User: The target is a KH domain-containing protein from an unclassified Bdellovibrio.

Target sequence: MSSRVHLPGTEISNTFISSHSQEDIRKDIGSLLKTILQRIVRNPNDVMVTYLIGDRTTVYSVAVHLDDYGYLLGRKGATINSLRSIARAMLARHEIRAVVDAPHTPFNGNQDDSY

Starting nanobody, numbered sequentially along the chain: QVQLVESGGGLVQAGGSLRLSCAASESLDDLYAVGWFRQAPGPEREFVATIGLLDGSTYYRNSVKGRFTISRDNAKNTVYLQMNNMKPEDTAVYYCAALGLDPDDPGKLKLYWGQGTQVTVSS

The predicted pose of the binder on its target:
Amino acid sequence: MSSRVHLPGTEISNTFISSHSQEDIRKDIGSLLKTILQRIVRNPNDVMVTYLIGDRTTVYSVAVHLDDYGYLLGRKGATINSLRSIARAMLARHEIRAVVDAPHTPFNGNQDDSY
Amino acid sequence: QVQLVESGGGLVQAGGSLRLSCAASESLDDLYAVGWFRQAPGPEREFVATIGLLDGSTYYRNSVKGRFTISRDNAKNTVYLQMNNMKPEDTAVYYCAALGLDPDDPGKLKLYWGQGTQVTVSS
Repeated sequence: MSSRVHLPGTEISNTFISSHSQEDIRKDIGSLLKTILQRIVRNPNDVMVTYLIGDRTTVYSVAVHLDDYGYLLGRKGATINSLRSIARAMLARHEIRAVVDAPHTPFNGNQDDSY
Repeated sequence: QVQLVESGGGLVQAGGSLRLSCAASESLDDLYAVGWFRQAPGPEREFVATIGLLDGSTYYRNSVKGRFTISRDNAKNTVYLQMNNMKPEDTAVYYCAALGLDPDDPGKLKLYWGQGTQVTVSS
């Protein structure tokens, strides 16, 4: 089972990362996505971007304050789809297949019993 | 402002089928999710099924998985709940709910509810 990788400043600590390894690239893109979202939303301190490395892809998970989900999604999903396109383009040049995932079940946070 | 109108409720024998419809007053393209909830005599509406409108993902209450199917028709601005192999426990008022933007605050999402349609399953 592969290890999860958190954003800088959590488990990985301040390990030197001047190299352009694939893990450095994943962290850089995560930070960029966070920065972009912080400029879009009203509650920038609640923006979180994390990622998991799956079998064939890197999955970025994005969360914002509940009052900012409209800004994250945008009308007809235009904002979240633009972020997906940008992330895909940035990571493709480093031969990393990436997706951006945002919570899609705003009725509640629980699976079967909370609906 | 989104209005939702349910139809297709009624009386069905156990083991039978019904299809509920939820017609939205605006394009489904302007909504993020539509779901079905139900309320039997008791304190709460319970979740039944949800479809995410951006990616088509579906989620079901465990007790209806394999029997109920949620689907959409964007041309008709309508979401369906196909209910097969119905049981007396499925008897309830079924409500459609939709998640869209709050017209007064586009940073927030707003939950819109229909008026409900009665479904009764006789044994």

Expert: Every structure and outcome here reflects how a prediction model sees the interface, rather than a laboratory measurement.

User: What happens with L to K at position 99 and L to D at position 111, both in the binder's CDR3?

Expert: Predicted affinity rises, and this design becomes the template. The leucines rested against target P106 and F107, respectively. K99 lies along target T105 and F107 and hydrogen-bonds to the P106 backbone, while D111 keeps the F107 contact and hydrogen-bonds to the target's N108 backbone. Binder D30 loses its salt bridge to target R75. Polar groups seem to suit this loop's exposed backbone, though neither substitution can be credited alone.

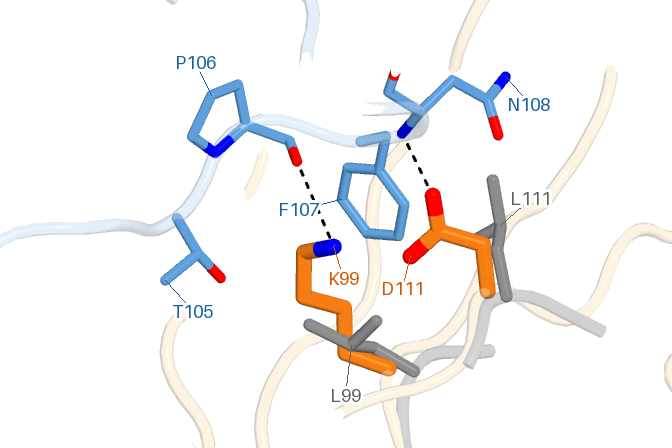
L to K at position 99 and L to D at position 111 near target T105 to N108, with old side chains gray, new ones orange and target residues blue. In every panel, a dashed line is a polar contact in that particular model; a bond that most other predictions lack is treated as absent in the text.

User: How about A to L at position 97 and K to L at position 108, in CDR3?

Expert: This comes out far behind in the prediction. L97 still touches target F107, and L108 target D67, but leucine offers that aspartate no positive charge. Binder D111 also loses its contacts with target F107 and N108, perhaps through crowding.

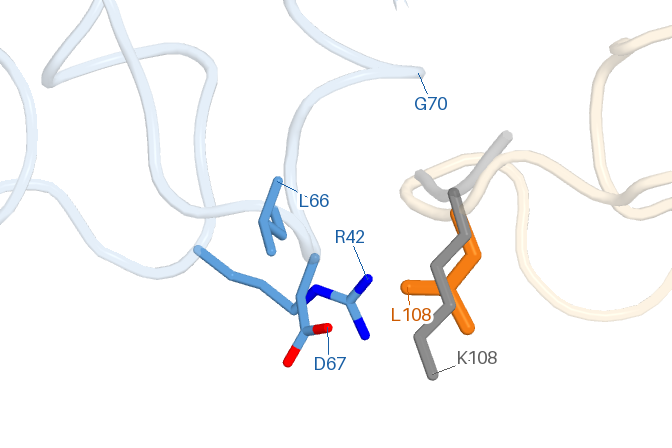
K to L at position 108, near target R42, D67 and G70.

User: And A to V at position 98 with G to L at position 107, in the same loop?

Expert: It is a poorer predicted binder. Position 98 only grazes target F107 either way. Binder G107 made a backbone hydrogen bond to target G70, whereas L107 bonds to target Y71, and binder L109 leaves target L73. The added side chain may disturb a close backbone fit.

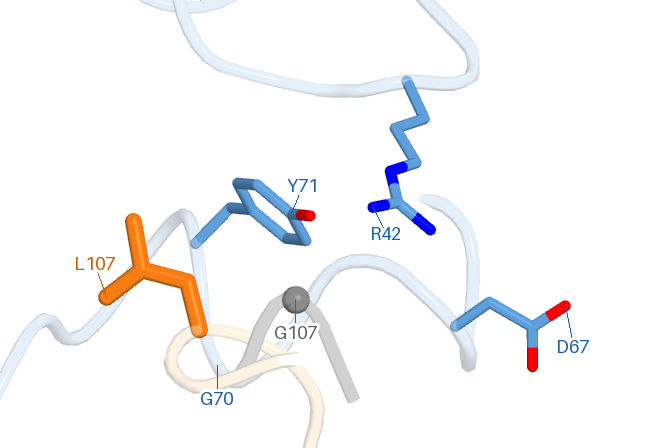
G to L at position 107, near target G70 and Y71.

User: What about Y to F at position 32 in CDR1, with K to R at position 108?

Expert: The design is superior by the score and becomes the template. F32 stays against target L73, giving up tyrosine's hydrogen bond to the target's G74 backbone. R108 keeps lysine's contact with target D67 and adds a salt bridge. That pairing could explain the gain, but the substitutions arrive together.

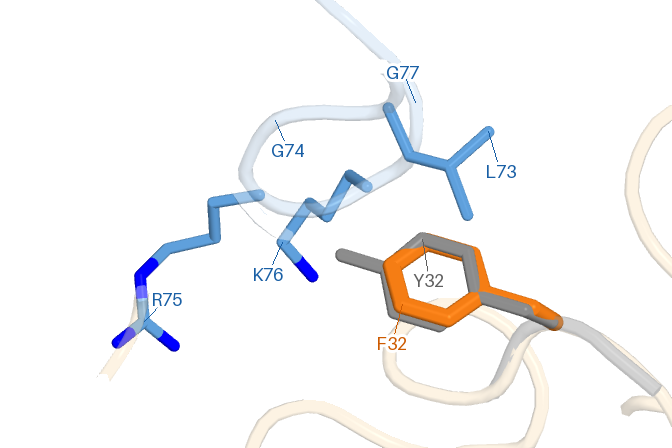
Y to F at position 32, near target L73 and G74.

User: What follows from F to N at position 32 and A to L at position 98?

Expert: Predicted affinity falls sharply. N32 still meets target L73, but a small amide is probably a weaker partner for leucine than an aromatic ring. L98 hardly reaches target F107. Binder L109 also loses target L73, and a salt bridge from binder D30 to target K76 disappears.

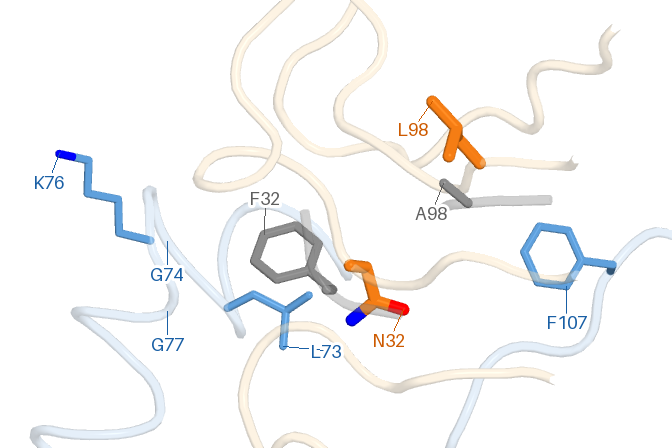
F to N at position 32 and A to L at position 98, with target L73 and F107.

User: How does G to Y at position 52, in CDR2, fare?

Expert: It comes out ahead in the prediction and is the new template. Glycine had no lasting contact, while tyrosine lies against target H104, apparently filling unused space with a ring suited to histidine. Binder D111 loses some contact with target N108, but this single substitution is still a net gain.

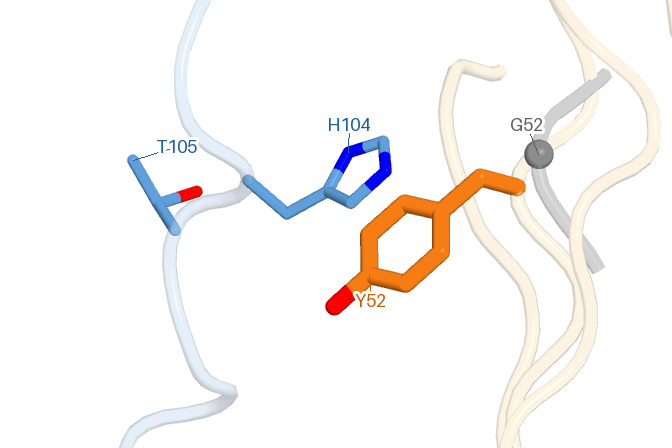
G to Y at position 52, near target H104 and T105.

User: And P to D at position 103 with D to E at position 104, in CDR3?

Expert: Predicted affinity is essentially unchanged, so the template stays. Neither position engages the target consistently before or after, which probably explains the tolerance.

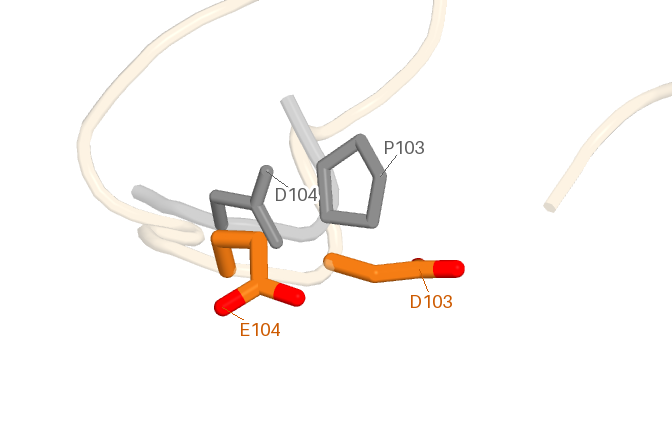
P to D at position 103 and D to E at position 104, with no target residue close enough to draw.

User: What about G to L at position 107 with D to Y at position 111?

Expert: This is far inferior by the score. In the template, binder G107 hydrogen-bonds to the backbone of target Y69 and G70, and D111 to that of target N108. The model cannot place the variant confidently, so its contacts are unknown. Bulk at both anchors may be too disruptive.

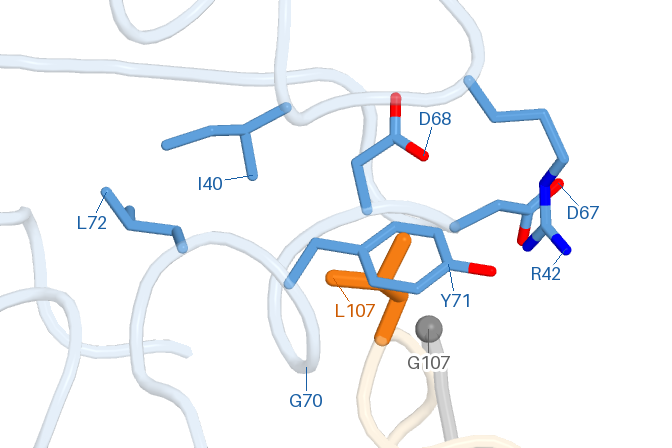
G to L at position 107, laid onto the template's pose near target D68, G70 and Y71.

User: What does G to S at position 100, in CDR3, do?

Expert: The design is level with the template, which is kept. Neither residue holds a contact with the target. Binder Y52 gains a hydrogen bond to the target's T105 backbone, without evident benefit.

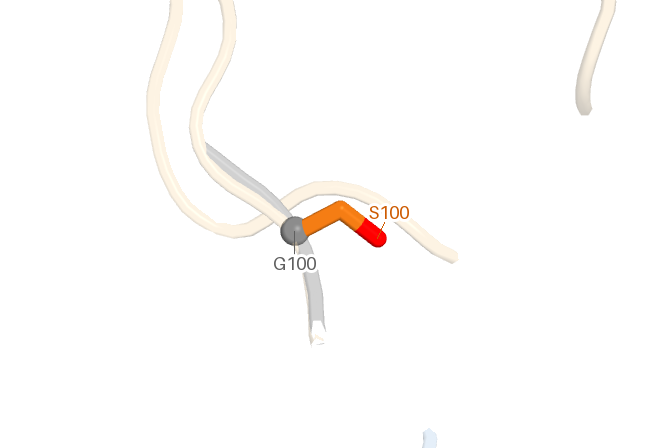
G to S at position 100, with no target residue near enough to show.

User: And D to G at position 111?

Expert: Predicted affinity falls. Glycine gives up the contact with target F107 and the hydrogen bond to target N108, and merely brushes target D113. Binder K99 also slips off target T105. As the only substitution, it shows that the aspartate side chain contributes in the model.

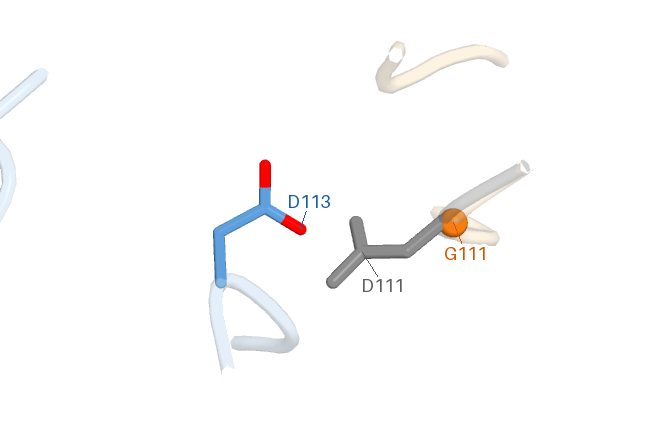
D to G at position 111 near target D113, with the old binder laid onto the new pose.

User: How about V to I at position 34 in CDR1, with Y to I at position 59 in CDR2?

Expert: The prediction scarcely moves, and the template stands. Position 34 remains marginal to target F107. I59 loses tyrosine's contact with target H104, which appears dispensable, perhaps because binder Y52 also covers that histidine.

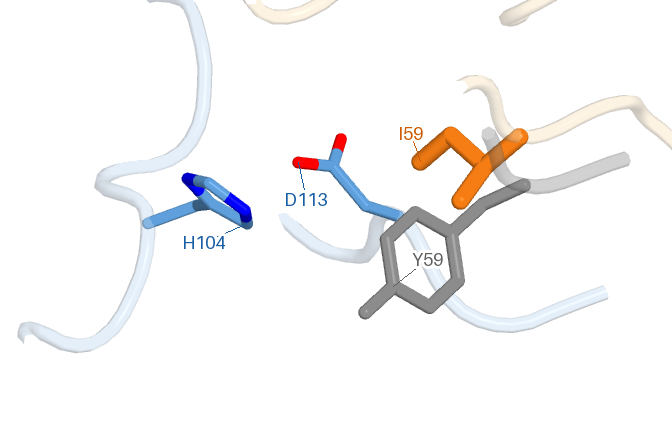
Y to I at position 59, near target H104 and D113.

User: What of A to R at position 98 and R to K at position 108?

Expert: The two designs are about equal by the score, so neither substitution is kept. R98, like alanine, only skims target F107. K108 touches target D67 without the salt bridge. Positive charge may be enough there, which tempers the case for arginine, unless R98 masks a loss.

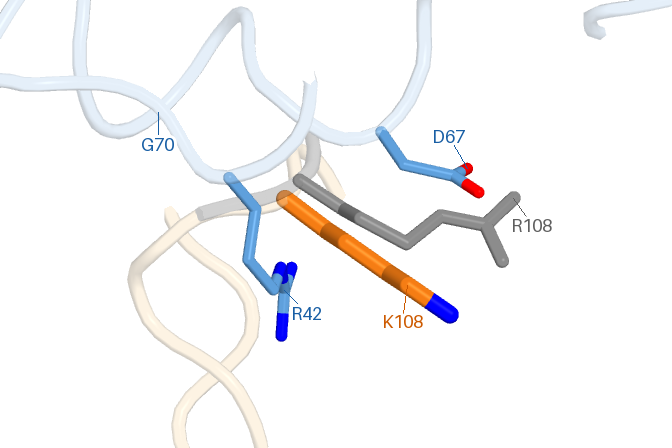
R to K at position 108, near target R42 and D67.

User: And A to D at position 33 with G to W at position 35, in CDR1?

Expert: That is a much poorer predicted binder. A33 sat against target F107, but D33 leaves it and just grazes target H104. W35 presses on F107, which glycine hardly reached, and binder D30 loses target K76. Charge and bulk beside that ring plausibly spoil its fit.

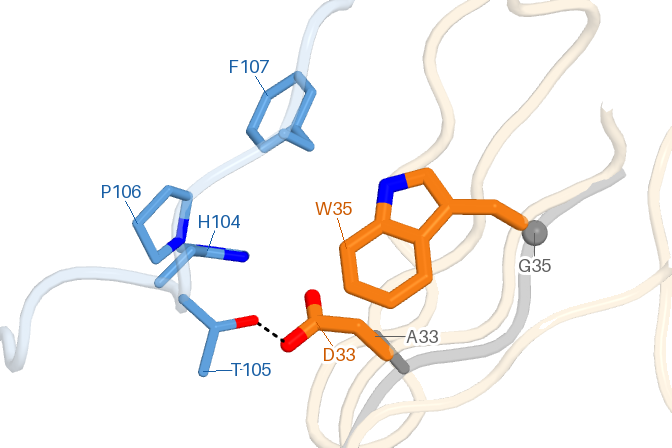
A to D at position 33 and G to W at position 35 near target H104 and F107, with the old binder laid onto the new pose.

User: What happens with T to L at position 50 in CDR2, plus A to Y at position 98?

Expert: It comes out behind in the prediction. L50 contacts target F107, which threonine only brushed, and also target Y115. Y98 remains peripheral. Meanwhile binder D30 loses target K76 and binder Y59 loses target H104, so the extra hydrophobic contact may cost fit elsewhere.

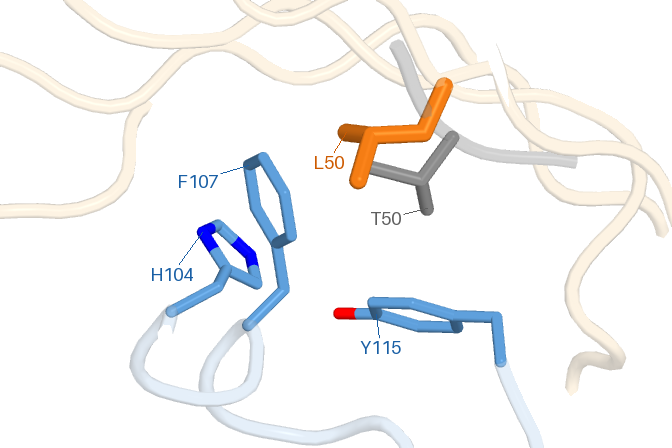
T to L at position 50, near target F107 and Y115.

User: How about Y to F at position 52 with L to P at position 101, in CDR3?

Expert: Predicted affinity falls steeply. F52 keeps the contact with target H104, but P101 abandons leucine's contacts with target G70 and R75. Proline, which also constrains the backbone, is the likelier cause, though it is not isolated.

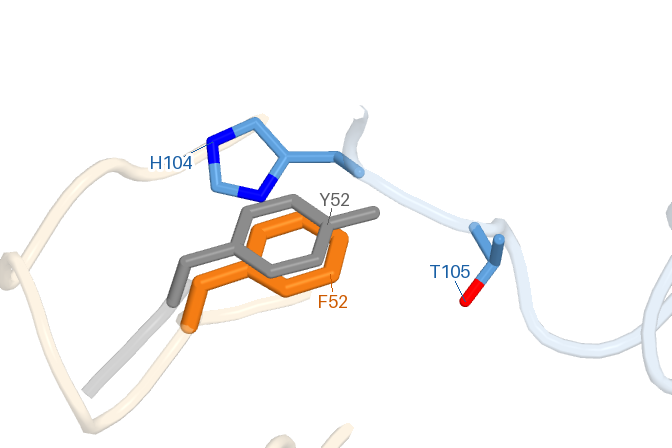
Y to F at position 52, near target H104 and T105.

User: And Y to L at position 52 with D to F at position 111?

Expert: The design is inferior by the score. L52 no longer holds target H104. F111 touches target F107, but its side chain cannot replace aspartate's hydrogen bond to target N108. The binder shifts position, and its K99 leaves target T105. Hydrophobicity alone seems insufficient for this pair of sites.

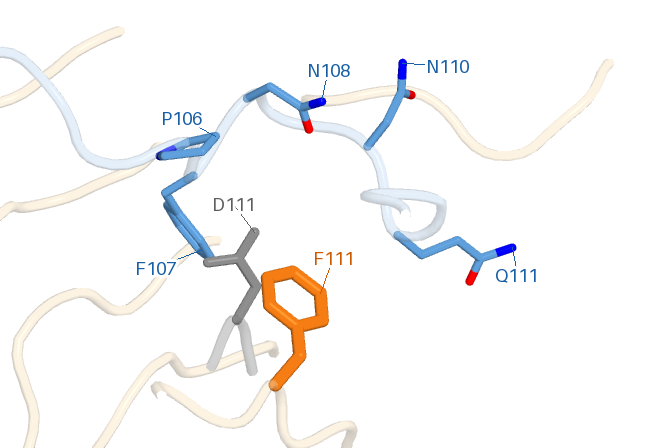
D to F at position 111, near target F107 and N108.

User: What about K to S at position 99 and G to R at position 107?

Expert: It finishes far behind in the prediction. S99 retains target F107 but loses lysine's hydrogen bonds to target T105 and P106. R107 preserves the backbone bonds to target Y69 and G70, yet brings positive charge beside target R42, whose salt bridge with binder D105 disappears. Lost reach and repulsion probably both contribute.

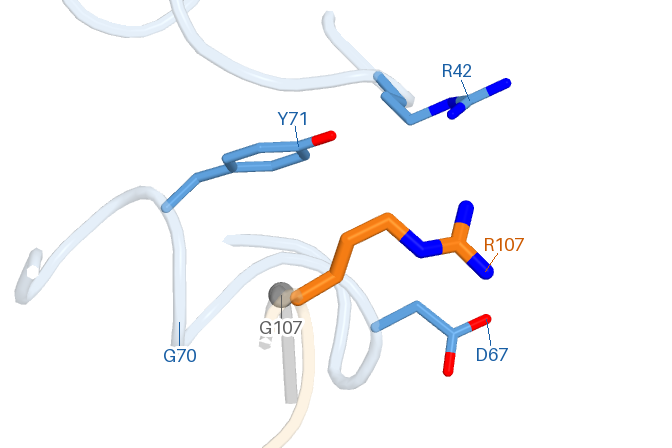
G to R at position 107, near target R42, G70 and Y71.

User: And A to L at position 33 with R to Q at position 108?

Expert: This is a far poorer predicted binder. L33 still meets target F107, though it may crowd the ring. Neutral Q108 touches target D67 without a salt bridge, and binder D30 loses its bridge to target K76. Either substitution could be responsible.

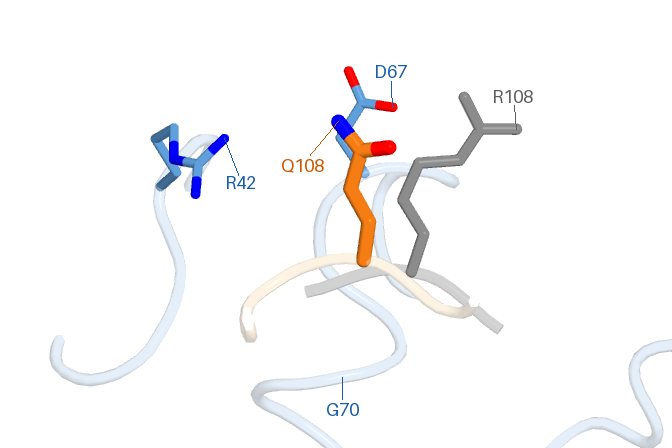
R to Q at position 108, near target R42 and D67.

User: Which design is best overall?

Expert: The template carrying Y to F at position 32, G to Y at position 52, L to K at position 99, K to R at position 108 and L to D at position 111. It is far ahead of the start in the prediction, with a confidently modelled interface.

Final sequence: QVQLVESGGGLVQAGGSLRLSCAASESLDDLFAVGWFRQAPGPEREFVATIYLLDGSTYYRNSVKGRFTISRDNAKNTVYLQMNNMKPEDTAVYYCAAKGLDPDDPGRLKDYWGQGTQVTVSS

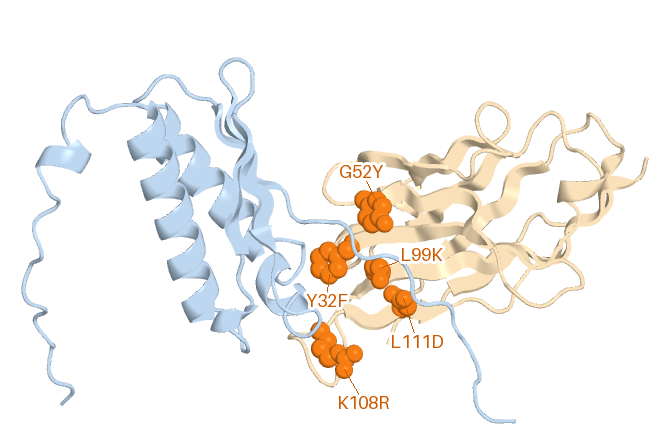
The whole final complex, with the target pale blue, the binder pale orange and side chains that differ from the start as orange spheres.

User: What does this target want from a binder?

Expert: Along the target's H104 to N108 loop, the predictions favor an aromatic ring at binder position 52 against H104, with K99 and D111 hydrogen-bonding to the backbone. Around target F107, they favor small residues at binder positions 33, 35 and 97.

Near the target's Y69 to L73 helix, they favor binder G107 for close backbone pairing and hydrophobic side chains at 32, 101 and 109. Charges should be complementary, with arginine or lysine at binder 108 facing target D67, and binder D105 and D30 facing target R42 and K76.

Binder positions 59, 100, 103 and 104 appear tolerant. The predictions argue against removing the aspartate at 111 and, less firmly because those substitutions come in pairs, against a large side chain at 107, a neutral one at 108, proline at 101, and added bulk or negative charge at 33 and 35.